# Reading a nanobody interface on a GIY-YIG protein

The target is a GIY-YIG domain-containing protein from Bacteroidota, and the sequence used here may be a single domain of it. The site in question spans helices, strands and loops.

Target sequence: MRDICCYILWSDMLMKFYTGACQFSLKDRIEKHNNGFYRGQHFSKQANDWRLFLKIEAIDYSHTIRIEQKVKSMKSSINIRNLKKYPELVENLKDSTRN

The binder is a 118-residue nanobody that starts as: QVQLVESGGGLVRPGGSLRLSCAASGSSLSDYDMGWYRQAPGKQRELVARITRGGGPGYADSVKGRFTISRDNAKNAVYLQMNSLKPEDTAVYYCNAADILDVDDQYWGQGTQVTVSS

Co-folded model of the target and the binder:
């Protein structure tokens, strides 16, 4: 099954979130981050302990990109943690980015 | 459920070495990323070393070049070789097993004390 989603990862080593978009296997995507597969220009290569914090399913890949952009604009770890704590915020995010 | 038991801690002089072991029961470690954390008195617990299920290691800057994490899935165990120990390494060391697809699916050992003192 394909994972069409925006994903938010957490690293205890860095104490930071990372946000990305996925079209195929989310597990494979996270493993690529953790084994340094994304070279040079990816923040995620600074750690090998990325774990899924939140998965936000989308209707298609363009929707995942719009969600990803909105999440990245949040800038605040409190705002990102609130997405997991309050499911209605995730639904509002998905709805407001549908088109 | 995974149960983790650390061993190998103790008292050692500065410059010395210790090897910590983490034995697992209940489930195979082969599906988990493994880590060693430490907590000194009055401080927050911190990630010291992590090894992916595929064997890729990573280290905190404070221990790079001195500590080596390894795993042996056949023995269901994870190890931390600690060389050139400093008083600043004094802490309780905890083994951690984590699923990369669920931040809430992780297991901790009881901890083993490492004391580096003259």
């Amino acid at each position: 099954m394909r994972d069409i989603c925006c994903y938010i990862l957490w690293s205890d080593m860095l104490m930071k979130f990372y946000t990305g978009a996925c079209q195929f296997s989310l597990k494979d995507r996270i493993e690529k981050h953790n084994n340094g597969f994304y070279r040079g220009q990816h923040f995620s290569k600074q750690a090998n302990d990325w774990r899924l914090f939140l998965k936000i399913e989308a209707i298609d890949y363009s929707h995942t990109i719009r969600i990803e952009q909105k999440v990245k604009s949040m800038k605040s770890s409190i705002n990102i943690r609130n997405l997991k704590k309050y499911p209605e915020l995730v639904e509002n995010l998905k709805d407001s980015t549908r088109n | 459920q995974v149960q983790l038991v650390e061993s190998g801690g103790g008292l050692v002089r500065p410059g010395g070495s210790l090897r910590l072991s983490c034995a697992a029961s209940g489930s195979s470690l082969s599906d988990y990323d493994m880590g060693w954390y430490r907590q000194a008195p009055g401080k927050q617990r911190e990630l010291v070393a992590r090894i992916t299920r595929g064997g890729g290691p990573g280290y905190a800057d404070s221990v790079k070049g001195r500590f080596t994490i390894s795993r042996d899935n056949a023995k269901n165990a994870v190890y931390l070789q600690m060389n050139s120990l400093k008083p600043e390494d004094t802490a309780v060391y905890y083994c951690n097993a984590a699923d990369i697809l669920d931040v809430d699916d992780q297991y901790w050992g009881q901890g083993t004390q490492v004391t580096v003192s003259s």

Numbering runs sequentially along each chain and follows no antibody scheme. At the site, the target presents K27, I30, E31, N34, N35 and K84 on helices, W10, R51, L52 and F53 on strands, and D12, M13, N48, D49 and W50 on loops. The nanobody has three variable loops, CDR1 to CDR3, on a supporting framework.

All structures and binding effects here are computed, and none is measured in a laboratory. Each variant is built from and compared with the baseline, the best design so far.

## L to N at position 101

What happens when L to N at position 101 puts a small polar side chain in CDR3? The variant is predicted to bind worse, and the baseline stays. The leucine rests against target K27, probably along the hydrocarbon part of the lysine. Asparagine may suit that surface less well, though the variant's placement is too uncertain to tell.

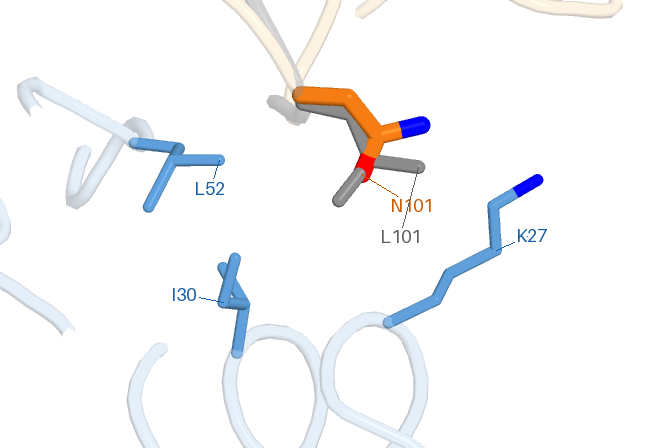
L to N at position 101, with the old side chain gray, the new one orange, and target K27, I30 and L52 blue. These views use one predicted model apiece and draw its polar contacts as dashes; some don't hold up in repeat predictions, and the text doesn't count them.

## P to A at position 57, I to Q at position 100

How does P to A at position 57 fare alongside I to Q at position 100? This is expected to be a much weaker binder and is set aside. The CDR2 proline only grazes target N48, whereas the CDR3 isoleucine lies against target I30 and E31 and pairs its backbone with target L52. Losing that nonpolar side chain is a plausible cause, but the variant has no reliable pose and neither swap is isolated.

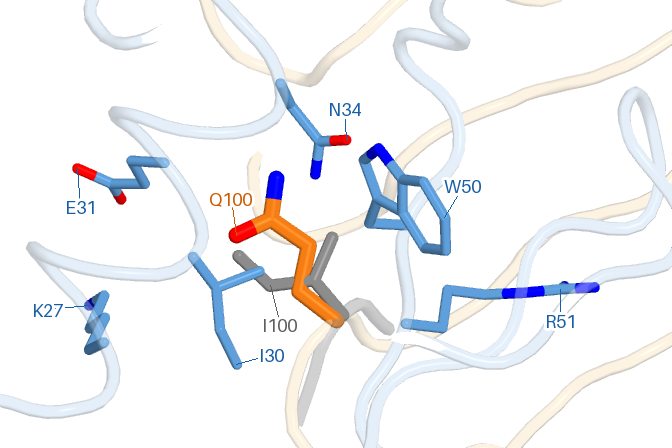
I to Q at position 100, near target I30, E31 and R51.

## G to S at position 56, G to R at position 58

What do G to S at position 56 and G to R at position 58 do in CDR2? They are expected to hurt badly, so both glycines stay. In the baseline, binder G56 hydrogen-bonds through its backbone to target N48, and binder G58 brushes target M13 and N48. Added side chains might crowd or reshape the loop, although the new complex cannot be modelled with confidence.

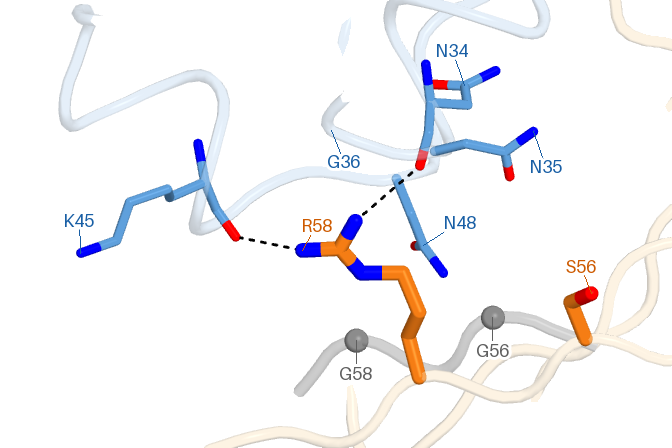
G to S at position 56 and G to R at position 58, with target N34, N35 and N48.

## R to Y at position 53, L to D at position 101

Where do R to Y at position 53 and L to D at position 101 lead? The variant is predicted to bind far worse and is dropped. It gives up both the CDR2 arginine that forms a salt bridge with target E31 and the leucine that leans on target K27. Aspartate could in principle pair with that lysine, but no dependable pose supports the idea.

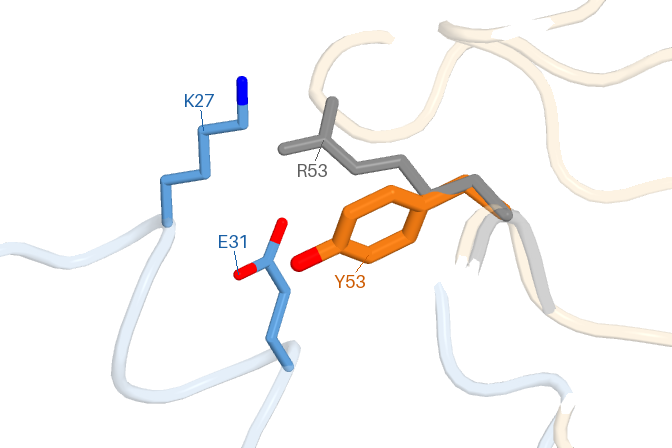
R to Y at position 53, laid onto the baseline pose beside target K27 and E31.

## D to Q at position 33

What follows from D to Q at position 33, in CDR1? The swap is expected to help, and it enters the baseline. The aspartate hardly reaches target N34 and N48, while the glutamine settles against target D49. The backbone of binder V103 also gains a hydrogen bond to target R51. A longer, neutral side chain probably reaches this acidic spot without being repelled.

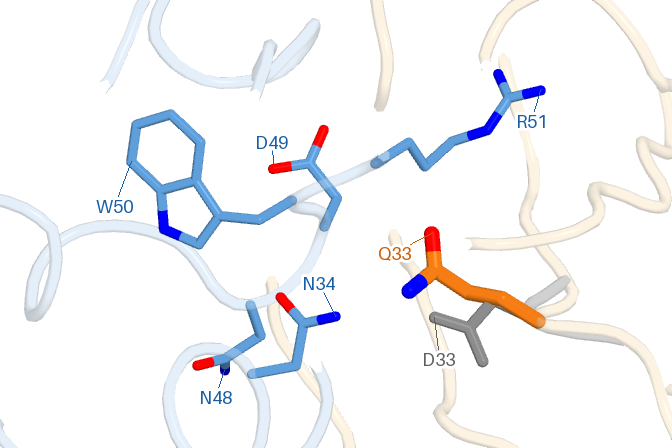
D to Q at position 33, with target N34, N48 and D49.

## G to A at position 58, D to N at position 99

How do two modest swaps, G to A at position 58 and D to N at position 99, turn out? The variant is expected to be a weaker binder, and neither is kept. The alanine makes fuller contact with target N48, and position 99 still only skims target R51. Elsewhere, framework residues Y37 and L47 lose their hold on target D12, which may outweigh the local gain.

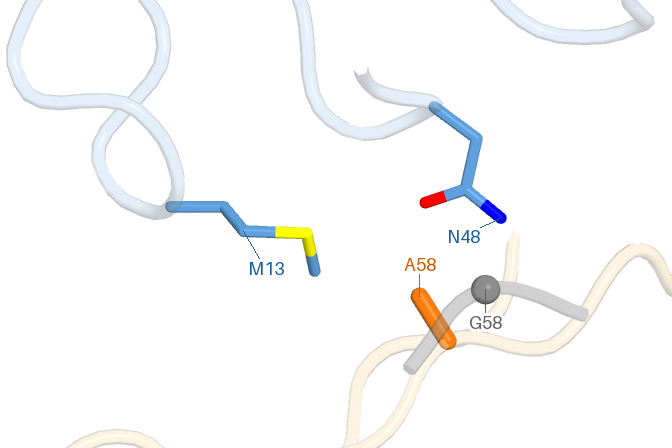
G to A at position 58, with target M13 and N48.

## L to I at position 29, D to S at position 99

What about L to I at position 29 with D to S at position 99? This variant is predicted to bind better, and both swaps carry forward. Position 29, in CDR1, has no lasting target contact either way. Position 99, in CDR3, goes from a glancing contact to a backbone hydrogen bond with target R51, although binder L47 leaves target D49. Serine may let the loop sit more favorably, but the credit cannot be divided between the swaps.

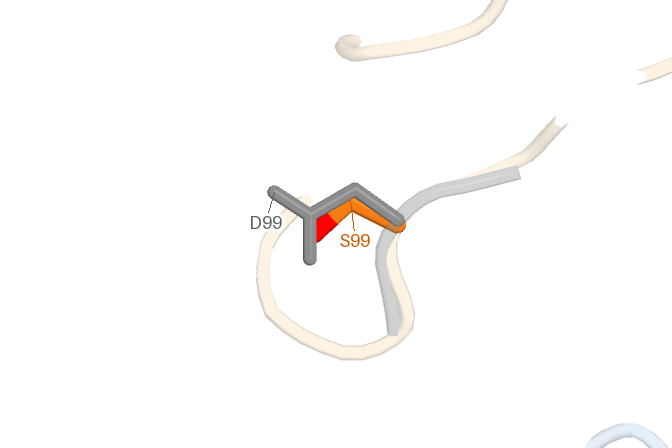
D to S at position 99, with no target residue near enough to draw.

## Q to Y at position 106

How does Q to Y at position 106 affect the design? It is expected to hurt greatly, so the glutamine stays. Both CDR3 residues make only marginal contact with target R51, and binder L47 slips away from target D12. These small changes do not explain so large a loss.

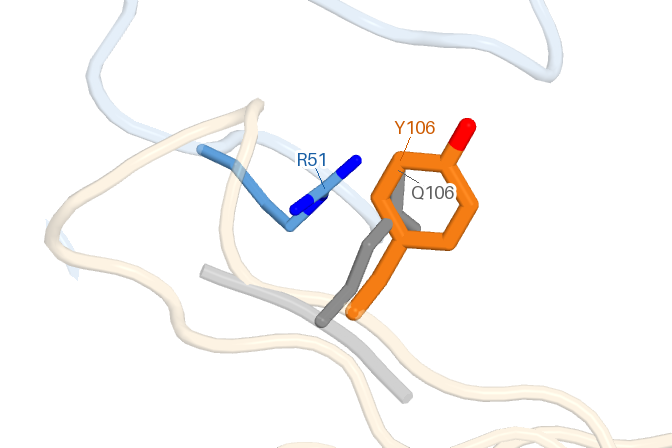
Q to Y at position 106, beside target R51.

## R to H at position 53

What does R to H at position 53 bring? The result is expected to be a much weaker binder and is discarded. Arginine forms a salt bridge with target E31, despite the positive target K27 nearby. Histidine touches both and hydrogen-bonds to the glutamate, but it is mostly uncharged, so the missing charge pair probably matters. Binder L47 and T52 also lose contact with target D12 and N48, respectively.

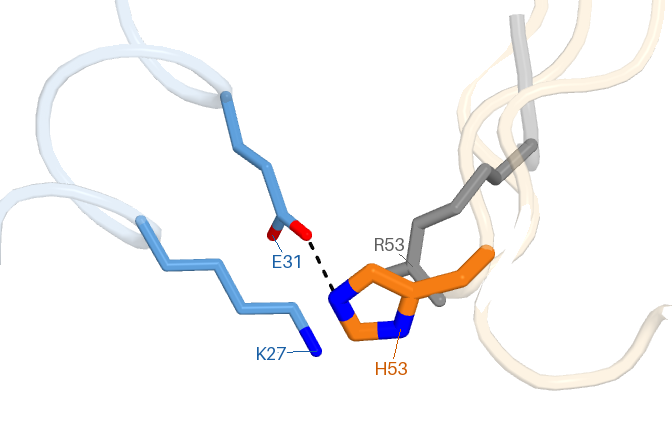
R to H at position 53, with target K27 and E31.

## I to L at position 100

Does an exchange of isomers, I to L at position 100, matter? The variant is predicted to bind worse, and isoleucine remains. Leucine keeps the contacts with target I30 and E31 and the backbone pairing with target L52. Yet binder L47 parts from target D12, and binder T52 from target N48. The different branching may shift how the whole nanobody sits.

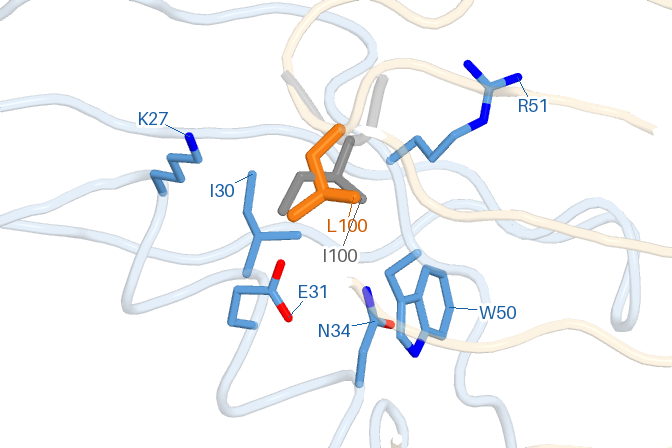
I to L at position 100, near target K27, I30 and E31.

## R to Q at position 50

What is the effect of removing a CDR2 charge through R to Q at position 50? The swap is expected to hurt and is not adopted. Either side chain lies against target D49, but the backbone of binder P57 loses a hydrogen bond to target N48. A positive residue probably suits this acidic neighborhood better than a neutral one.

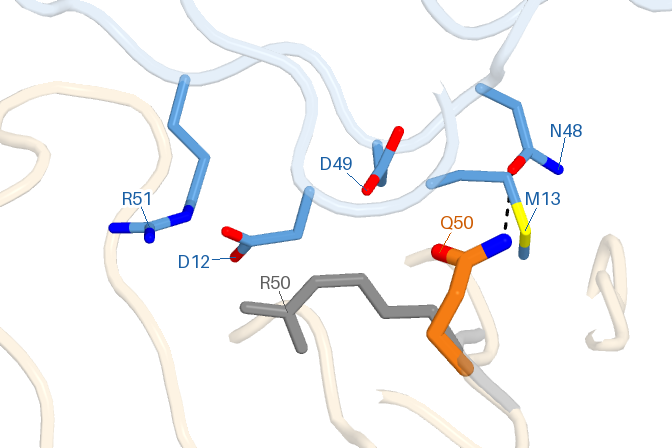
R to Q at position 50, with target D12, N48 and D49.

## A to W at position 98, I to E at position 100

How does CDR3 respond to A to W at position 98 and I to E at position 100? The variant is predicted to bind far worse, leaving the baseline unchanged. Before the swaps, the alanine sits against target R51 and the isoleucine against target I30 and E31. Afterward the nanobody docks differently: tryptophan meets target L14, while glutamate contacts target W10, F17 and S77 and forms a salt bridge with target R81. The added bulk, the charge or both may be incompatible with the original fit.

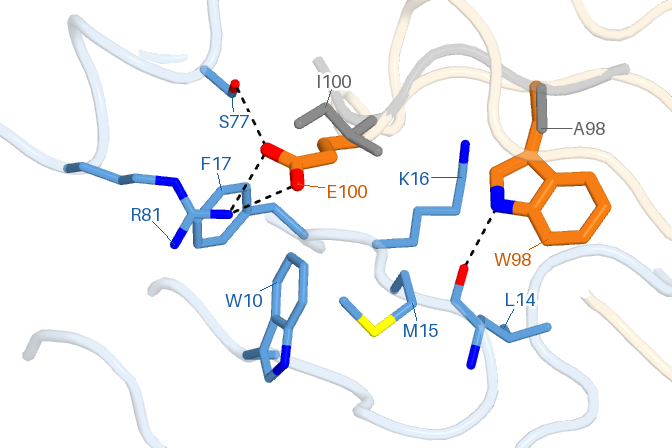
A to W at position 98 and I to E at position 100, with the old binder laid onto the variant's pose near target L14, F17 and R81.

## Q to R at position 33, R to Y at position 53

What comes of Q to R at position 33 together with R to Y at position 53? The pair is expected to hurt severely and is left behind. The new arginine still touches target D49, but it lacks glutamine's hydrogen bond to the backbone of target N48 and approaches the like charge of target R51. Tyrosine rests on target K27 and E31 with no salt bridge. Framework contacts with target D12 and M13 are lost too. Poorer charge matching at either position could contribute.

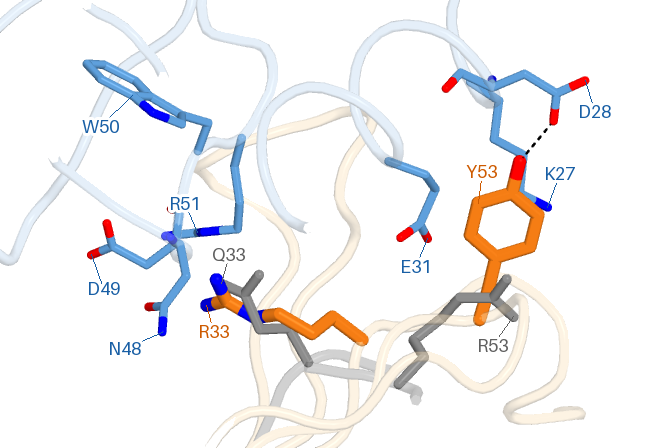
Q to R at position 33 and R to Y at position 53, with target K27, E31, D49 and R51.

## T to N at position 52

Which way does T to N at position 52 move the design? It is expected to be a stronger binder and becomes the baseline. The CDR2 threonine leans on target N48, whereas asparagine hydrogen-bonds to the backbone of target N34. Its amide extends farther than threonine's hydroxyl, which may be what brings that backbone within reach.

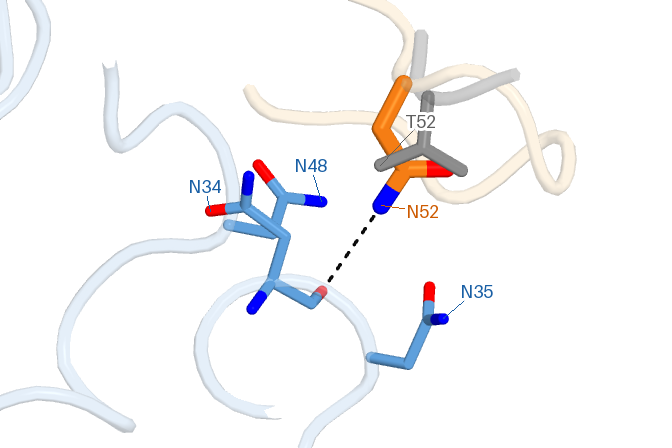
T to N at position 52, with target N34, N35 and N48.

## N to G at position 52

And if N to G at position 52 removes that side chain? The variant is predicted to bind worse, so asparagine stays. The bond to target N34 disappears and glycine finds no stable contact in its place, which supports a role for the amide.

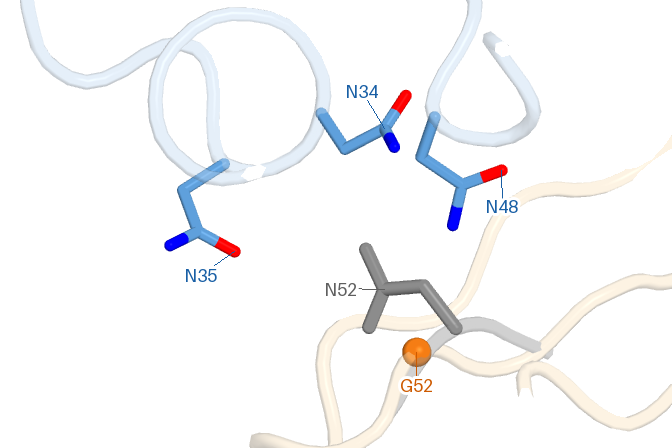
N to G at position 52, with target N34, N35 and N48.

## Q to D at position 33, N to T at position 52

What happens when Q to D at position 33 and N to T at position 52 restore two starting residues? This is expected to be a far weaker binder, and the baseline holds. Position 33 leaves target D49, and position 52 loses its bond to target N34. Backbone bonds also vanish between binder P57 and target N48, and between binder D102 and V103 and target R51. Binder L47, R50 and Q106 regain earlier contacts, apparently without making up the difference.

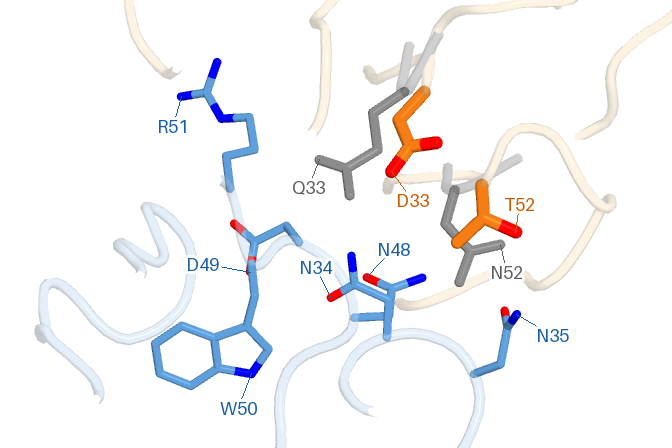
Q to D at position 33 and N to T at position 52, with target N34, N48, D49 and R51.

## G to Y at position 58, Y to W at position 59

How does CDR2 take the larger rings of G to Y at position 58 and Y to W at position 59? They are expected to hurt, and neither is retained. The new tyrosine presses on target M13, but binder L47 loses that same contact, so one partner may simply displace another. Position 59 goes from brushing the methionine to having no consistent contact.

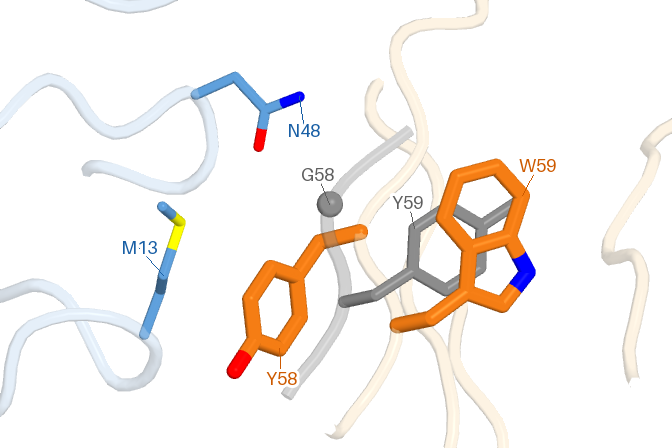
G to Y at position 58 and Y to W at position 59, with target M13 and N48.

## D to Y at position 102, V to Y at position 103

What do D to Y at position 102 and V to Y at position 103 do in CDR3? The variant is predicted to bind worse and is not carried forward. Binder Y103 spreads over target W10, R51, L52 and F53, and binder Q33 gains a bond to the backbone of target W50. However, position 103 loses its backbone pairing with target L52, and position 102 its backbone bond to target R51. Those bonds may be worth more than the broader contact.

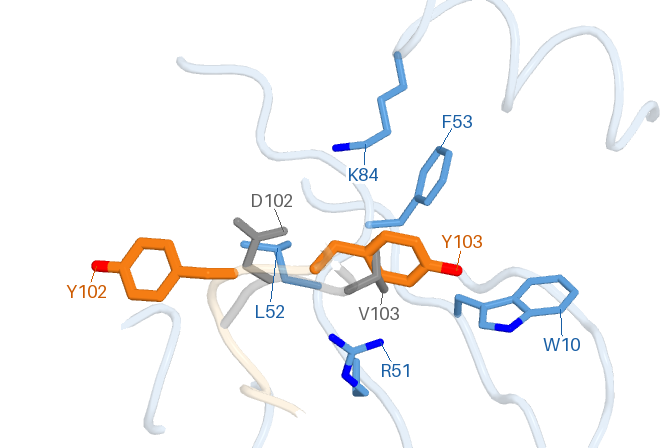
D to Y at position 102 and V to Y at position 103, with target W10, R51, L52 and F53.

## The resulting design

The best design combines L to I at position 29, D to Q at position 33, T to N at position 52 and D to S at position 99. It is predicted to bind far better than the start, with a confidently modelled interface.

Its sequence is: QVQLVESGGGLVRPGGSLRLSCAASGSSISDYQMGWYRQAPGKQRELVARINRGGGPGYADSVKGRFTISRDNAKNAVYLQMNSLKPEDTAVYYCNAASILDVDDQYWGQGTQVTVSS

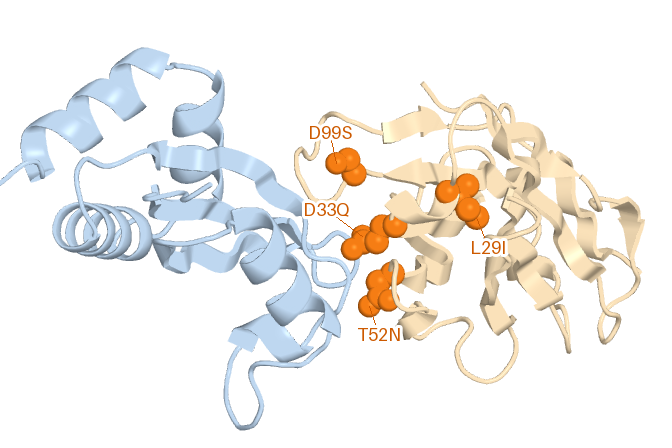
The whole final complex, with the target pale blue, the binder pale orange and side chains that differ from the start as orange spheres.

## What this target wants from a binder

The predictions favor a CDR3 whose backbone bonds to the target strand, through binder positions 100 and 103 to target L52 and positions 102 and 103 to target R51. Aliphatic side chains accompany these bonds: binder A98 on target R51, I100 on target I30 and E31, L101 on target K27, and V103 on target R51 and F53. At position 100, isoleucine is preferred even to leucine.

Around this core, they favor neutral amides at binder positions 33 and 52, reaching target D49 and the backbone of target N34, and arginines at positions 50 and 53. In the final model, binder R50 forms salt bridges with target D12 and D49, binder R53 with target E31, and the unvaried binder D104 with target K84. Framework Y37 and L47 cover the target loop at D12 and M13.

The predictions argue against removing either arginine's charge, putting polar residues at position 100 or 101, or placing tyrosine at position 106. Variants that enlarge positions 56, 58, 98, 102 or 103 also fare worse, though those swaps appear only in pairs. Extra side-chain contact is generally not favored when it comes at the cost of a salt bridge or the backbone pairing with the target strand.